# Refining a minibinder against a Flavobacterium DUF4296 protein

## The starting design

We begin with a helical minibinder of 71 residues, modelled against a DUF4296 domain-containing protein from Flavobacterium.

Target sequence: MMKNVSLFITIVAMVISCNKRPVEKPENLIPRDKMVDVIYDLSVLDALKSQRPIYLEQNNINPRTFVFEKYKIDSLQFAKSDQYYASDLTEYKKMYDEVSHRLEERKKEADKALEKQGLQPPSDPDAPMVR

Starting binder: QINDDLLLSQVLNYAPKKMKKLEKLLDYFQKNGMPPLAAAAMDFLFDTDDDDELSVEELAARFFEAYAKKQ

In silico complex, binder last:
């Protein structure tokens, strides 16, 4: 029986031995800035699912389906676009850095709105969320 | 009753957890010459619950186990 590590190494070697851009640009590539928007919304909805799973379940909201409908993209288009951008790991990491920065900026805005209401923003990302 | 600003602040306070885990995996892949797995790492993280603080080695081991099962 082959070890998972041996199988994994074989798969990786086959992919990276070709060239620096083995993944072709898809016909319906999601533009980079839109892809960042999609990933940002997915991360927010995933966090909402983690914090309020009953709310999403009761409203039949699936994060991927909801976001894909919002941006008028389909799952195959997203998967191929993601594979394309991920083929350049340096640029892919920059895209996620942009998402992280936007999350931080939006939290600051939400915290300011709470402070205007005389409320204290939450400080611990591990704390349960919901009133 | 839900205050919309409070809910948004709580969600945005939590949202970076998976981004931090993805960053760890991408750094691991870059250091070990495995960039083609980055998209699979995203799928793995969004399919799993965020629960533990894991070392990058533990996180990578769980990713490889899940990836091997899907092959």
């Amino acid at each position: 029986m082959m070890k998972n590590v041996s199988l994994f190494i074989t798969i990786v070697a086959m992919v990276i031995s070709c060239n620096k851009r083995p993944v072709e640009k898809p016909e319906n590539l999601i533009p980079r800035d839109k892809m960042v928007d999609v990933i940002y919304d997915l991360s927010v909805l995933d966090a909402l699912k983690s914090q309020r799973p009953i709310y999403l379940e009761q409203n039949n909201i699936n994060p991927r389906t909801f976001v894909f409908e919002k941006y008028k993209i389909d799952s195959l288009q997203f998967a191929k676009s993601d594979q394309y951008y991920a083929s350049d790991l340096t640029e892919y990491k920059k895209m996620y850095d942009e998402v992280s920065h936007r999350l931080e900026e939006r939290k600051k805005e939400a915290d300011k709105a709470l402070e205007k209401q005389g409320l204290q923003p939450p400080s611990d990302p591990d704390a349960p969320m919901v009133r | 009753q839900i205050n919309d600003d409070l809910l948004l602040s709580q969600v945005l306070n939590y949202a970076p957890k998976k981004m931090k885990k993805l960053e760890k995996l991408l750094d691991y892949f870059q250091k070990n010459g495995m960039p083609p797995l980055a998209a699979a790492a995203m799928d793995f993280l969004f399919d799993t619950d965020d629960d533990d603080e894991l070392s990058v080695e533990e996180l990578a081991a769980r990713f490889f186990e899940a990836y091997a099962k899907k092959q």

The binder's first helix supplies most of the interface. It begins beside target Ala113 and Leu114, runs between target Ala47 and Leu103, and ends near target Leu89 and Lys93. The second helix rests on target Tyr92 and Asp46, and its Asp43 forms a salt bridge with target Arg64.

All structures and outcomes here are computed, not measured in the lab. Each round changes the running best, and only a predicted improvement is carried forward. Changes always refer to binder positions.

## Round 1: D5L, L26F, Q30E and M42F

With D5L, L26F, Q30E and M42F included, the binder is predicted to outbind the starting design.

Binder Phe26 keeps the leucine's contacts and also reaches target Tyr96, while position 42 shifts from target Phe78 to Leu42 and Tyr96. Binder Glu30 turns a hydrogen bond with target Lys93 into a salt bridge. Binder Leu5 gives up a hydrogen bond to target Gln117 but offers Ala113 and Leu114 a nonpolar partner. Aromatic packing around target Tyr96 is a plausible benefit, though no single change can take the credit. All four carry forward.

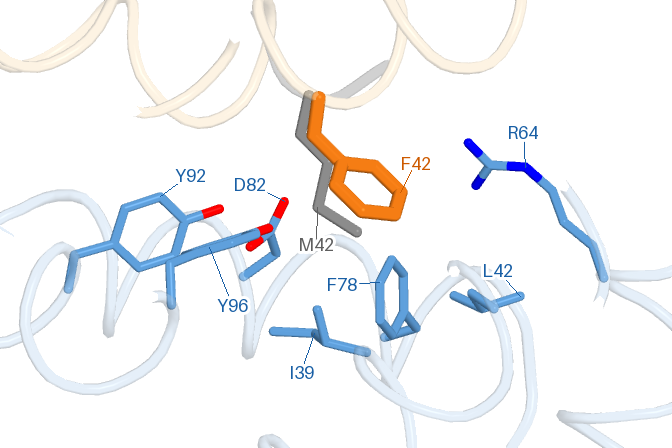
M42F is shown with the old side chain in gray, the new one in orange and target residues, including Leu42, Phe78 and Tyr96, in blue. Dashes in these pictures mark polar contacts in a single prediction; only those that persist from model to model count as bonds in the text.

## Round 2: L6A and E30K

For the L6A and E30K variant, the predicted verdict is a severely impaired binder.

Binder Leu6 lies against target Leu114 and Leu119, whereas alanine only grazes Leu114. Binder Lys30 loses the salt bridge to target Lys93 and most of the contact with Leu89. Lost nonpolar packing and lost charge pairing could both contribute, and this round cannot separate them.

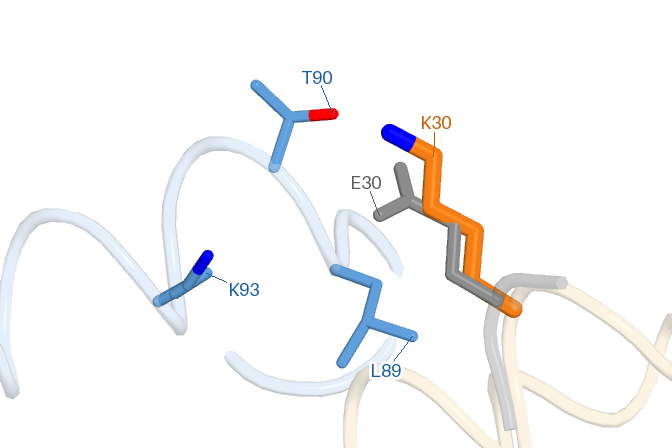
E30K is shown beside target Leu89, Thr90 and Lys93.

## Round 3: N13L and F26H

With N13L and F26H, the binder is expected to bind about as tightly as the running best.

Binder Leu13 trades a hydrogen bond to the backbone of target Asp124 for broader contact along that loop. Binder His26 still meets target Leu89 and Tyr92 but lets go of Lys93 and Tyr96. The changes may offset each other, or each may matter little. Neither is kept.

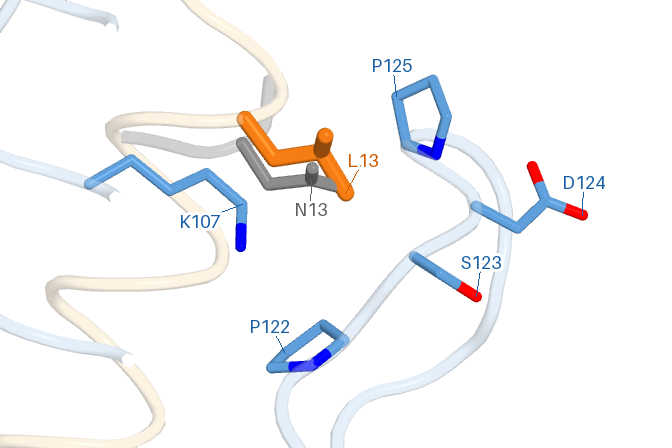
N13L is shown with target Lys107 and the loop from Pro122 to Pro125.

## Round 4: K18R and A38H

On this target, K18R and A38H are computed to be a probable impairment.

Binder Arg18 preserves the salt bridge with target Asp46 but no longer nestles against it. Binder His38 adds target Leu89 to the alanine's contact with Tyr92, while binder Phe26 loses target Leu89 and Lys93. The larger residue at position 38 may be crowding out its neighbour.

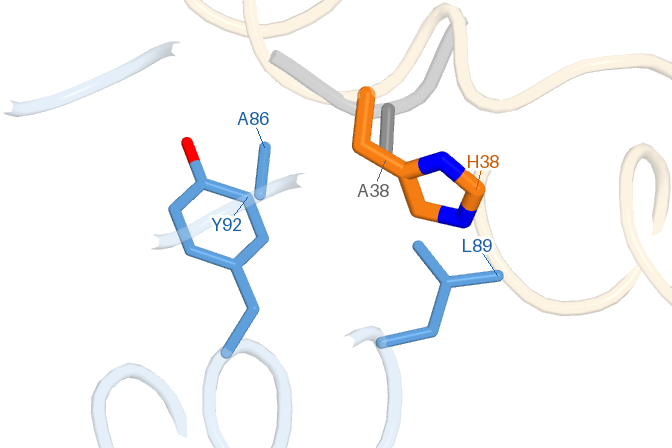
A38H is shown near target Ala86, Leu89 and Tyr92, with the old binder laid onto the new pose.

## Round 5: Q10R and A15P

The binder is altered by Q10R and A15P, and its predicted grip loosens.

Binder Arg10 touches target Pro122 and Met129, just as glutamine does. Binder Pro15 keeps target Leu103 and adds Ser43 and Ala47, so the contacts at these positions do not explain the decline. Proline lacks the backbone NH needed in the middle of a helix, and the resulting strain may outweigh the extra packing.

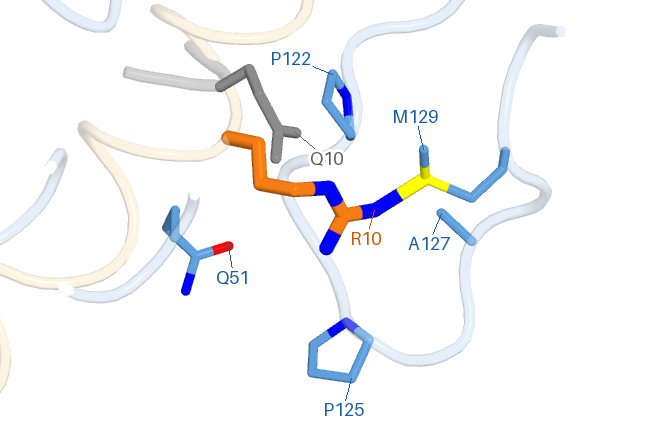
Q10R is shown among target Gln51, Pro122, Pro125 and Met129.

## Round 6: L6W and N13L

Under L6W and N13L, the modelled affinity moves downward.

Binder Trp6 keeps target Leu114, exchanges Leu119 for Pro122 and hydrogen-bonds to the backbone of Gln120. Nearby, binder Leu8 loses target Ala110. Binder Leu13 again forfeits the hydrogen bond to the target loop. Since N13L also appears in a neutral round, suspicion leans toward the bulky tryptophan, which may shift this end of the helix.

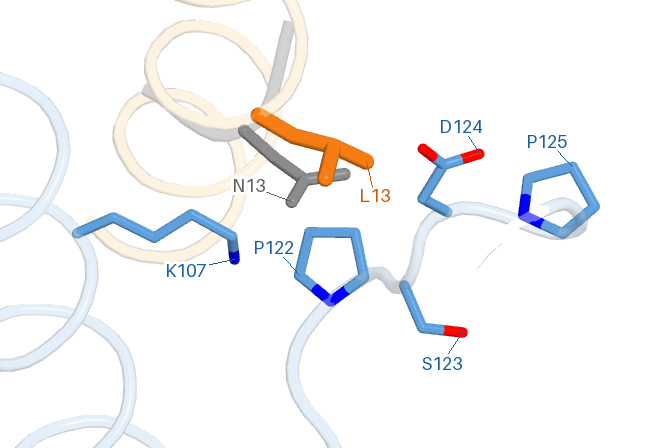
N13L is shown beside target Lys107, Ser123 and Asp124.

## Round 7: P16L and E23Q

As long as P16L and E23Q are included, the binder is predicted to outbind the running best.

Binder Pro16 hardly reaches target Leu103, while leucine settles against Ser100, Leu103 and Glu104 and is better suited to a helix. Binder Glu23 sits near target Asp97, negative against negative. Glutamine removes that repulsion and hydrogen-bonds to both Asp97 and the backbone of target Lys93. Either change could account for the gain, and both carry forward.

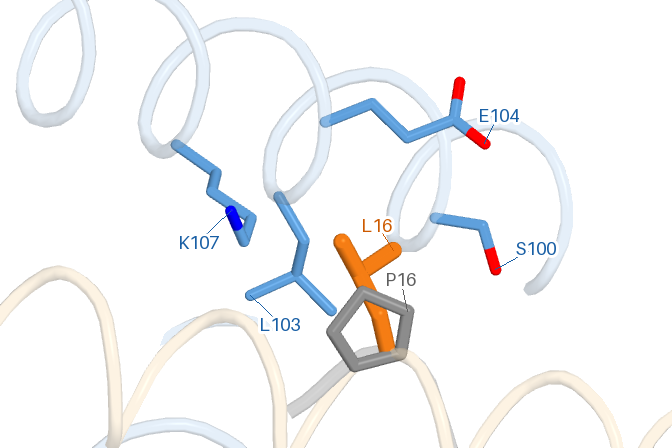
P16L is shown near target Ser100, Leu103, Glu104 and Lys107, with the old binder laid onto the new pose.

## Round 8: Q10E and F42M

The Q10E and F42M variant comes next, and the computed verdict is an impaired binder.

Binder Gln10 hydrogen-bonds to target Gln51 and the backbone of Pro125, and glutamate makes neither bond. Binder Met42 keeps target Tyr96 but leaves Leu42 and Ser43 for Phe78. The result fits the idea that phenylalanine fills this site better, although the lost hydrogen bonds could also count.

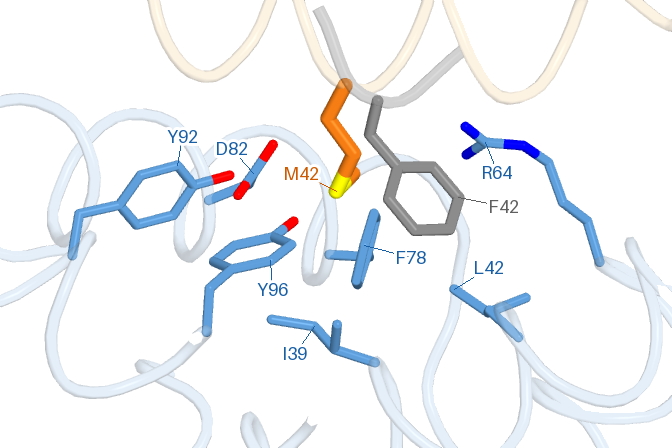
F42M is shown among target Leu42, Phe78, Tyr92 and Tyr96.

## Round 9: A15V and P35A

With A15V and P35A, the binder is expected to bind more tightly.

Binder Val15 spans target Ser43 and Leu103, where alanine reaches only Leu103, and binder Met19 now meets that leucine too. Valine seems to fill the gap without the backbone cost of proline. Binder position 35 touches target Leu89 before and after, so its contacts reveal no benefit, though one is possible. Both changes carry forward.

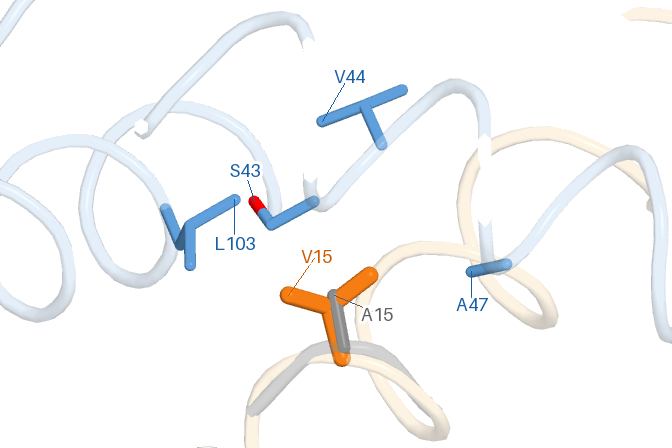
A15V is shown with target Ser43, Val44, Ala47 and Leu103.

## Round 10: Y14L, A38F, F42H and D51E

Y14L, A38F, F42H and D51E together give a large predicted impairment.

Binder Leu14 keeps target Ala47 but loses Gln51 and the hydrogen bond to Ser50. Binder His42 hydrogen-bonds to target Tyr96 in place of the phenylalanine's broad packing. Binder Phe38 reaches target Leu89 as binder Ala35 loses it, again suggesting crowding. Binder position 51 makes no lasting contact in either form. The damage may have several sources.

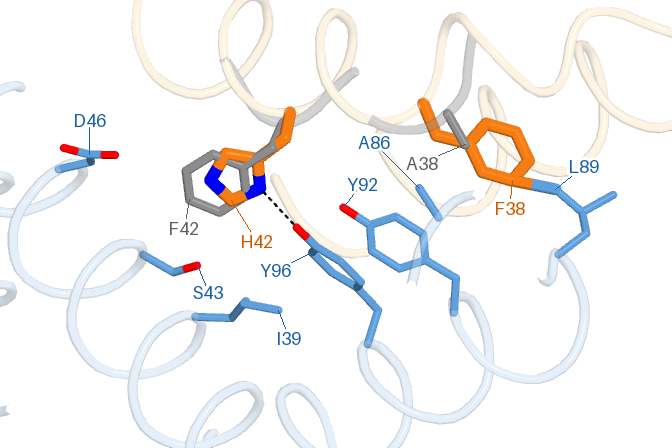
F42H and A38F are shown with target Ser43, Leu89, Tyr92 and Tyr96.

## Round 11: S9P and Y14S

The binder is altered by S9P and Y14S, and its modelled grip stays much as it was.

Binder Pro9 gives up hydrogen bonds to target Lys107 and Asp111 and instead leans on Lys107, Ala110 and Leu114. Binder Ser14 retains almost none of the tyrosine's contacts. New packing and a new salt bridge from binder Lys20 to target Asp126 may compensate, or the lost contacts may be worth little. The running best stands.

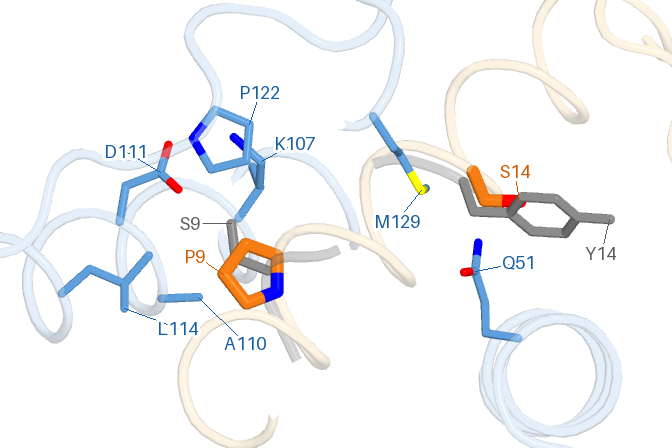
S9P and Y14S are shown with target Gln51, Lys107, Asp111 and Leu114.

## Round 12: L7Q and V15A

Under L7Q and V15A, the predicted affinity falls.

Binder Gln7 keeps target Arg52 but loses the nonpolar Leu48 and Met129. Returning binder position 15 to alanine removes its contact with target Ser43, and binder Met19 slips off target Leu103. This undoes contacts gained in round 9 and supports a role for valine without isolating it.

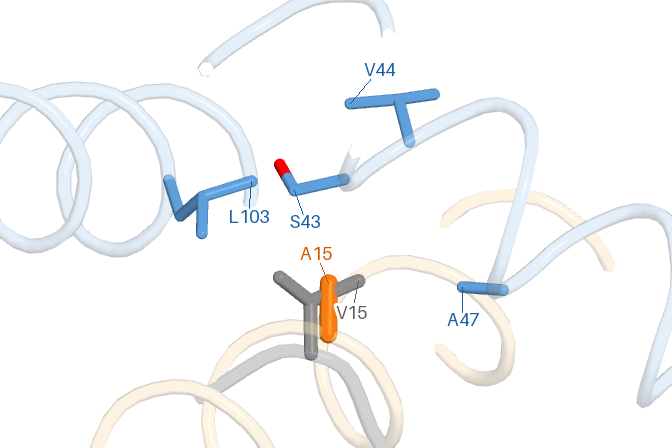
V15A is shown with target Ser43, Val44, Ala47 and Leu103.

## Round 13: V11M and E30I

With V11M and E30I included, the binder is predicted to underperform the running best.

Binder Met11 meets target Ala47, Leu48 and Gln51, as valine does, but binder Leu7 loses target Leu48, perhaps displaced by the longer side chain. Binder Ile30 rests on target Leu89 and gives up the hydrogen bond to Thr90 and the salt bridge with Lys93. Either change may be responsible.

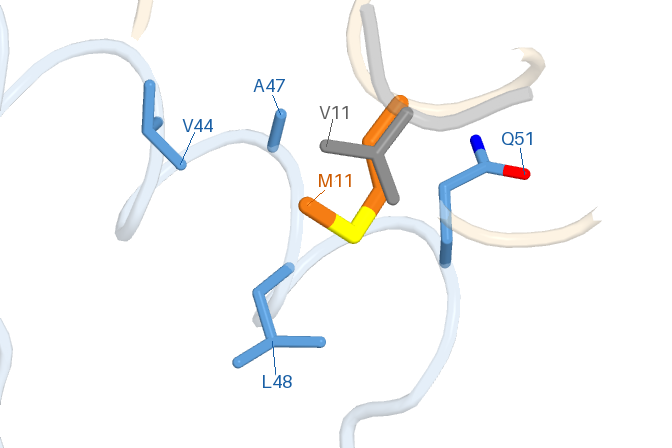
V11M is shown beside target Val44, Ala47, Leu48 and Gln51.

## Round 14: I2V, L5I, F26Y and A38V

For the I2V, L5I, F26Y and A38V variant, the predicted verdict is a greatly impaired binder.

Binder Val2 loses target Gln117, binder Ile5 adds target Ala110, and binder Tyr26 keeps the phenylalanine's partners. Binder Val38 adds target Ala86 and Leu89, while binder Phe42 loses target Leu42. These modest shifts do not readily explain so large a drop. Extra bulk at position 38 or a poorly accommodated hydroxyl at position 26 could contribute.

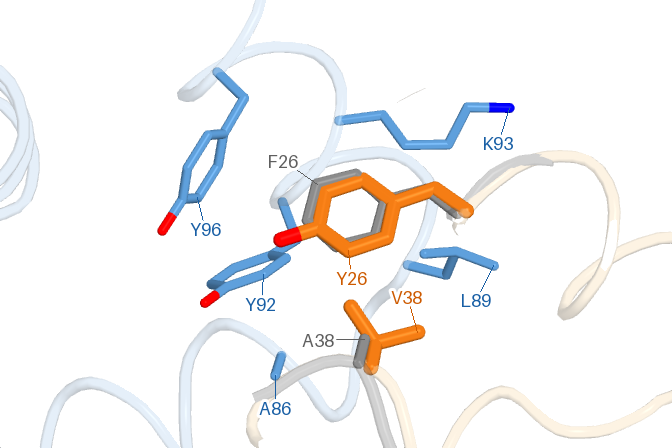
F26Y and A38V are shown with target Ala86, Leu89, Tyr92 and Tyr96.

## Round 15: V11I, L12F, L22R and A38L

With V11I, L12F, L22R and A38L, the binder is expected to bind far less tightly.

Binder Ile11 keeps the valine's partners, and binder Phe12 reaches target Leu103 as binder Met19 loses it. Binder Arg22 only brushes target Tyr96, which leucine lies against. Binder Leu38 leaves target Tyr92 for Leu89. A charge amid nonpolar packing, together with added bulk, plausibly disrupts the fit.

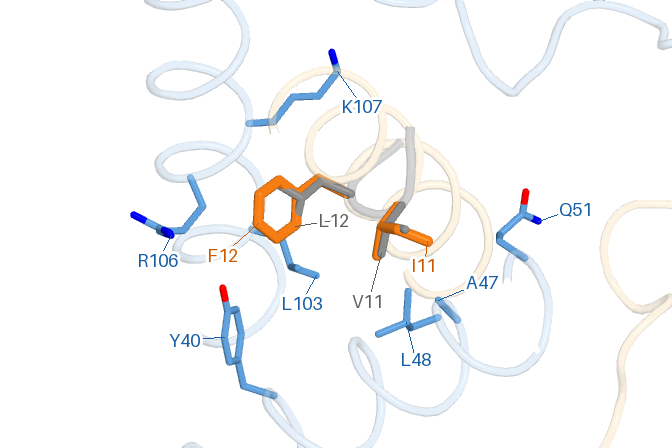
V11I and L12F are shown among target Ala47, Leu48, Leu103 and Arg106.

## Round 16: N13F and L22E

On this target, N13F and L22E amount to a large computed impairment.

Binder Phe13 spreads along the target loop but loses the hydrogen bond to the backbone of Pro122. Binder Glu22 still touches target Tyr96, so contacts alone say little. Burying a carboxylate is costly, however, and position 13 accepts leucine in round 3. Both charged replacements for binder Leu22 accompany steep declines, suggesting that this position should stay nonpolar.

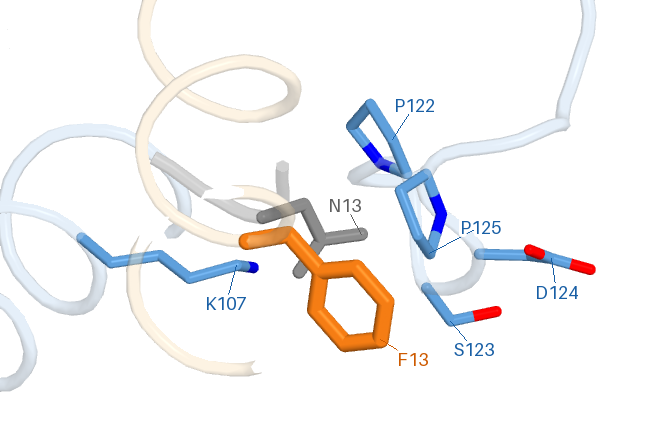
N13F is shown with target Lys107 and the loop from Pro122 to Pro125.

## Round 17: Q10E, N13Q, Y14A and D49P

The binder is altered by Q10E, N13Q, Y14A and D49P, and its predicted grip is essentially unchanged.

Binder Glu10 trades a hydrogen bond with target Gln51 for a salt bridge with Arg52. Binder Gln13 retains only target Lys107, binder Ala14 scarcely reaches the target, and binder Pro49 lies off the interface. Binder Tyr14 again looks dispensable, and the tolerance of Q10E here points toward F42M as the problem in round 8. Nothing carries forward.

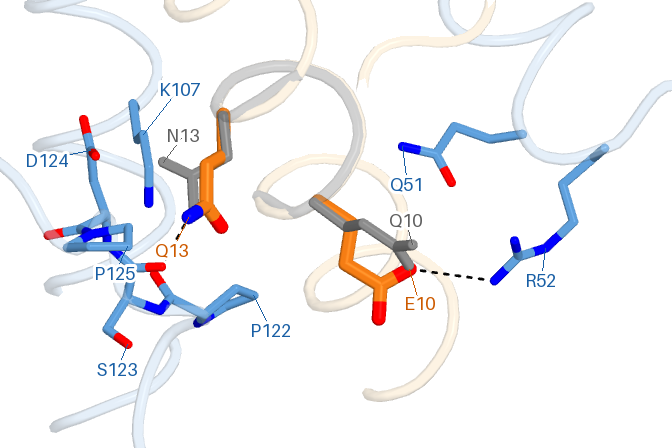
N13Q and Q10E are shown with target Gln51, Arg52, Lys107 and Pro122.

## Round 18: L5Y and D51R

Under L5Y and D51R, the modelled affinity hardly moves.

Binder Tyr5 keeps target Ala113 and Leu114 and adds Ala110, while binder Ile2 loses target Gln117 and binder Leu7 loses target Leu48. Binder position 51 remains off the interface. There seems to be room for a ring at position 5 but no clear reward, and the running best stays.

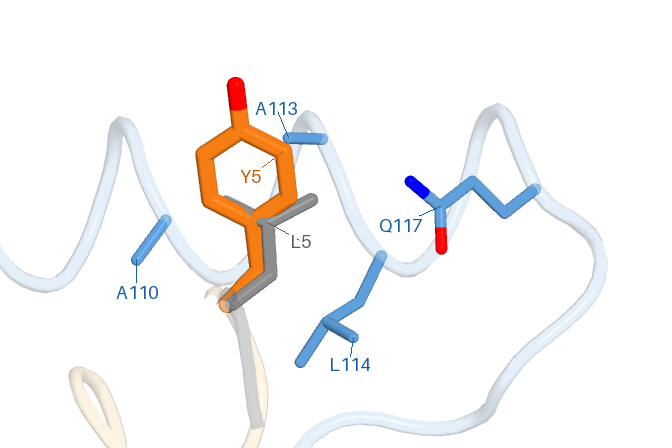
L5Y is shown beside target Ala110, Ala113, Leu114 and Gln117.

## Round 19: L7R, Q10S, N13A and E30K

With L7R, Q10S, N13A and E30K included, the binder is predicted to track the running best closely.

Binder Arg7 leaves target Leu48 and Met129 and brings a like charge near Arg52. Binder Ser10 and Ala13 lose their predecessors' hydrogen bonds. Binder Lys30 still bonds to target Thr90 but loses the salt bridge with Lys93, which gains a hydrogen bond with binder Gln23. The contacts do not explain why so much is tolerated. The result does suggest that L6A, rather than E30K alone, matters in round 2.

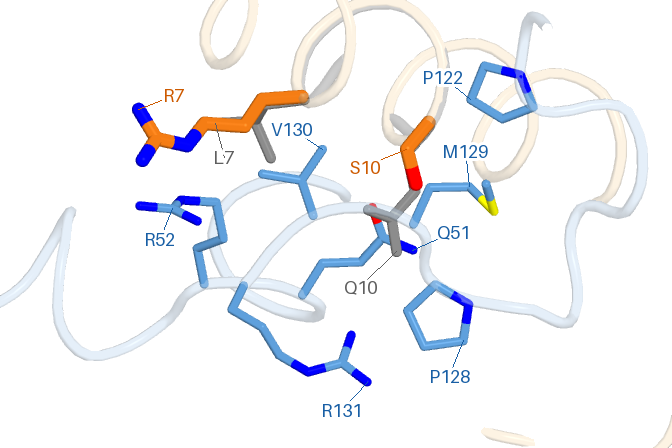
L7R and Q10S are shown with target Gln51, Arg52, Pro122 and Met129.

## The final design

The overall best is the design from round 9, which carries D5L, A15V, P16L, E23Q, L26F, Q30E, P35A and M42F. It is predicted to bind far better than the start, and its interface is modelled with confidence.

Final binder: QINDLLLLSQVLNYVLKKMKKLQKLFDYFEKNGMAPLAAAAFDFLFDTDDDDELSVEELAARFFEAYAKKQ

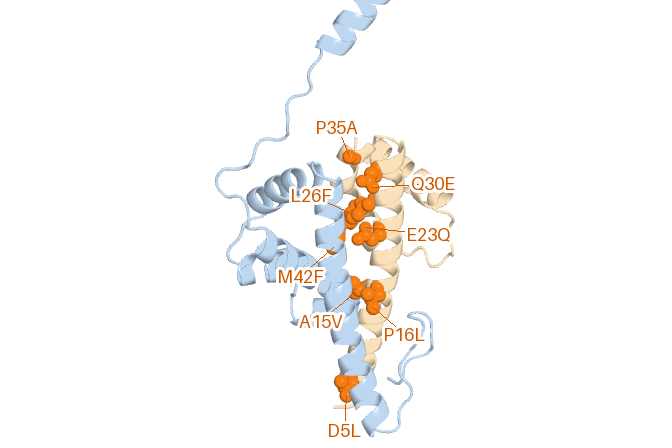
The whole final complex is shown with the target in pale blue, the binder in pale orange and the side chains that differ from the start as orange spheres.

## What this target wants from a binder

Every round combines changes, so preferences at single positions are inferences. Above all, the predictions favor nonpolar packing around target Tyr96 and Leu103. Binder Leu22, Phe26 and Phe42 surround the tyrosine, binder Val15 and Leu16 cover the leucine, and binder Met19 bridges the two. They also favor leucine at binder position 6 against target Leu114, valine at 11 against target Ala47 and Leu48, and a small alanine at 38 against target Tyr92.

Among polar contacts, the favored design places neutral Gln23 by target Asp97 and pairs its own Asp27 and Glu30 with target Lys93, though the Glu30 salt bridge appears dispensable. Binder positions 5, 9, 10, 13 and 14 accept some quite different side chains, as do loop positions 49 and 51.

The predictions argue against a charge at binder position 22, anything larger than alanine at 38, proline at 15, methionine or histidine at 42, and a much smaller or larger residue at 6. Added bulk appears useful where it fills a gap and leaves its neighbours well seated.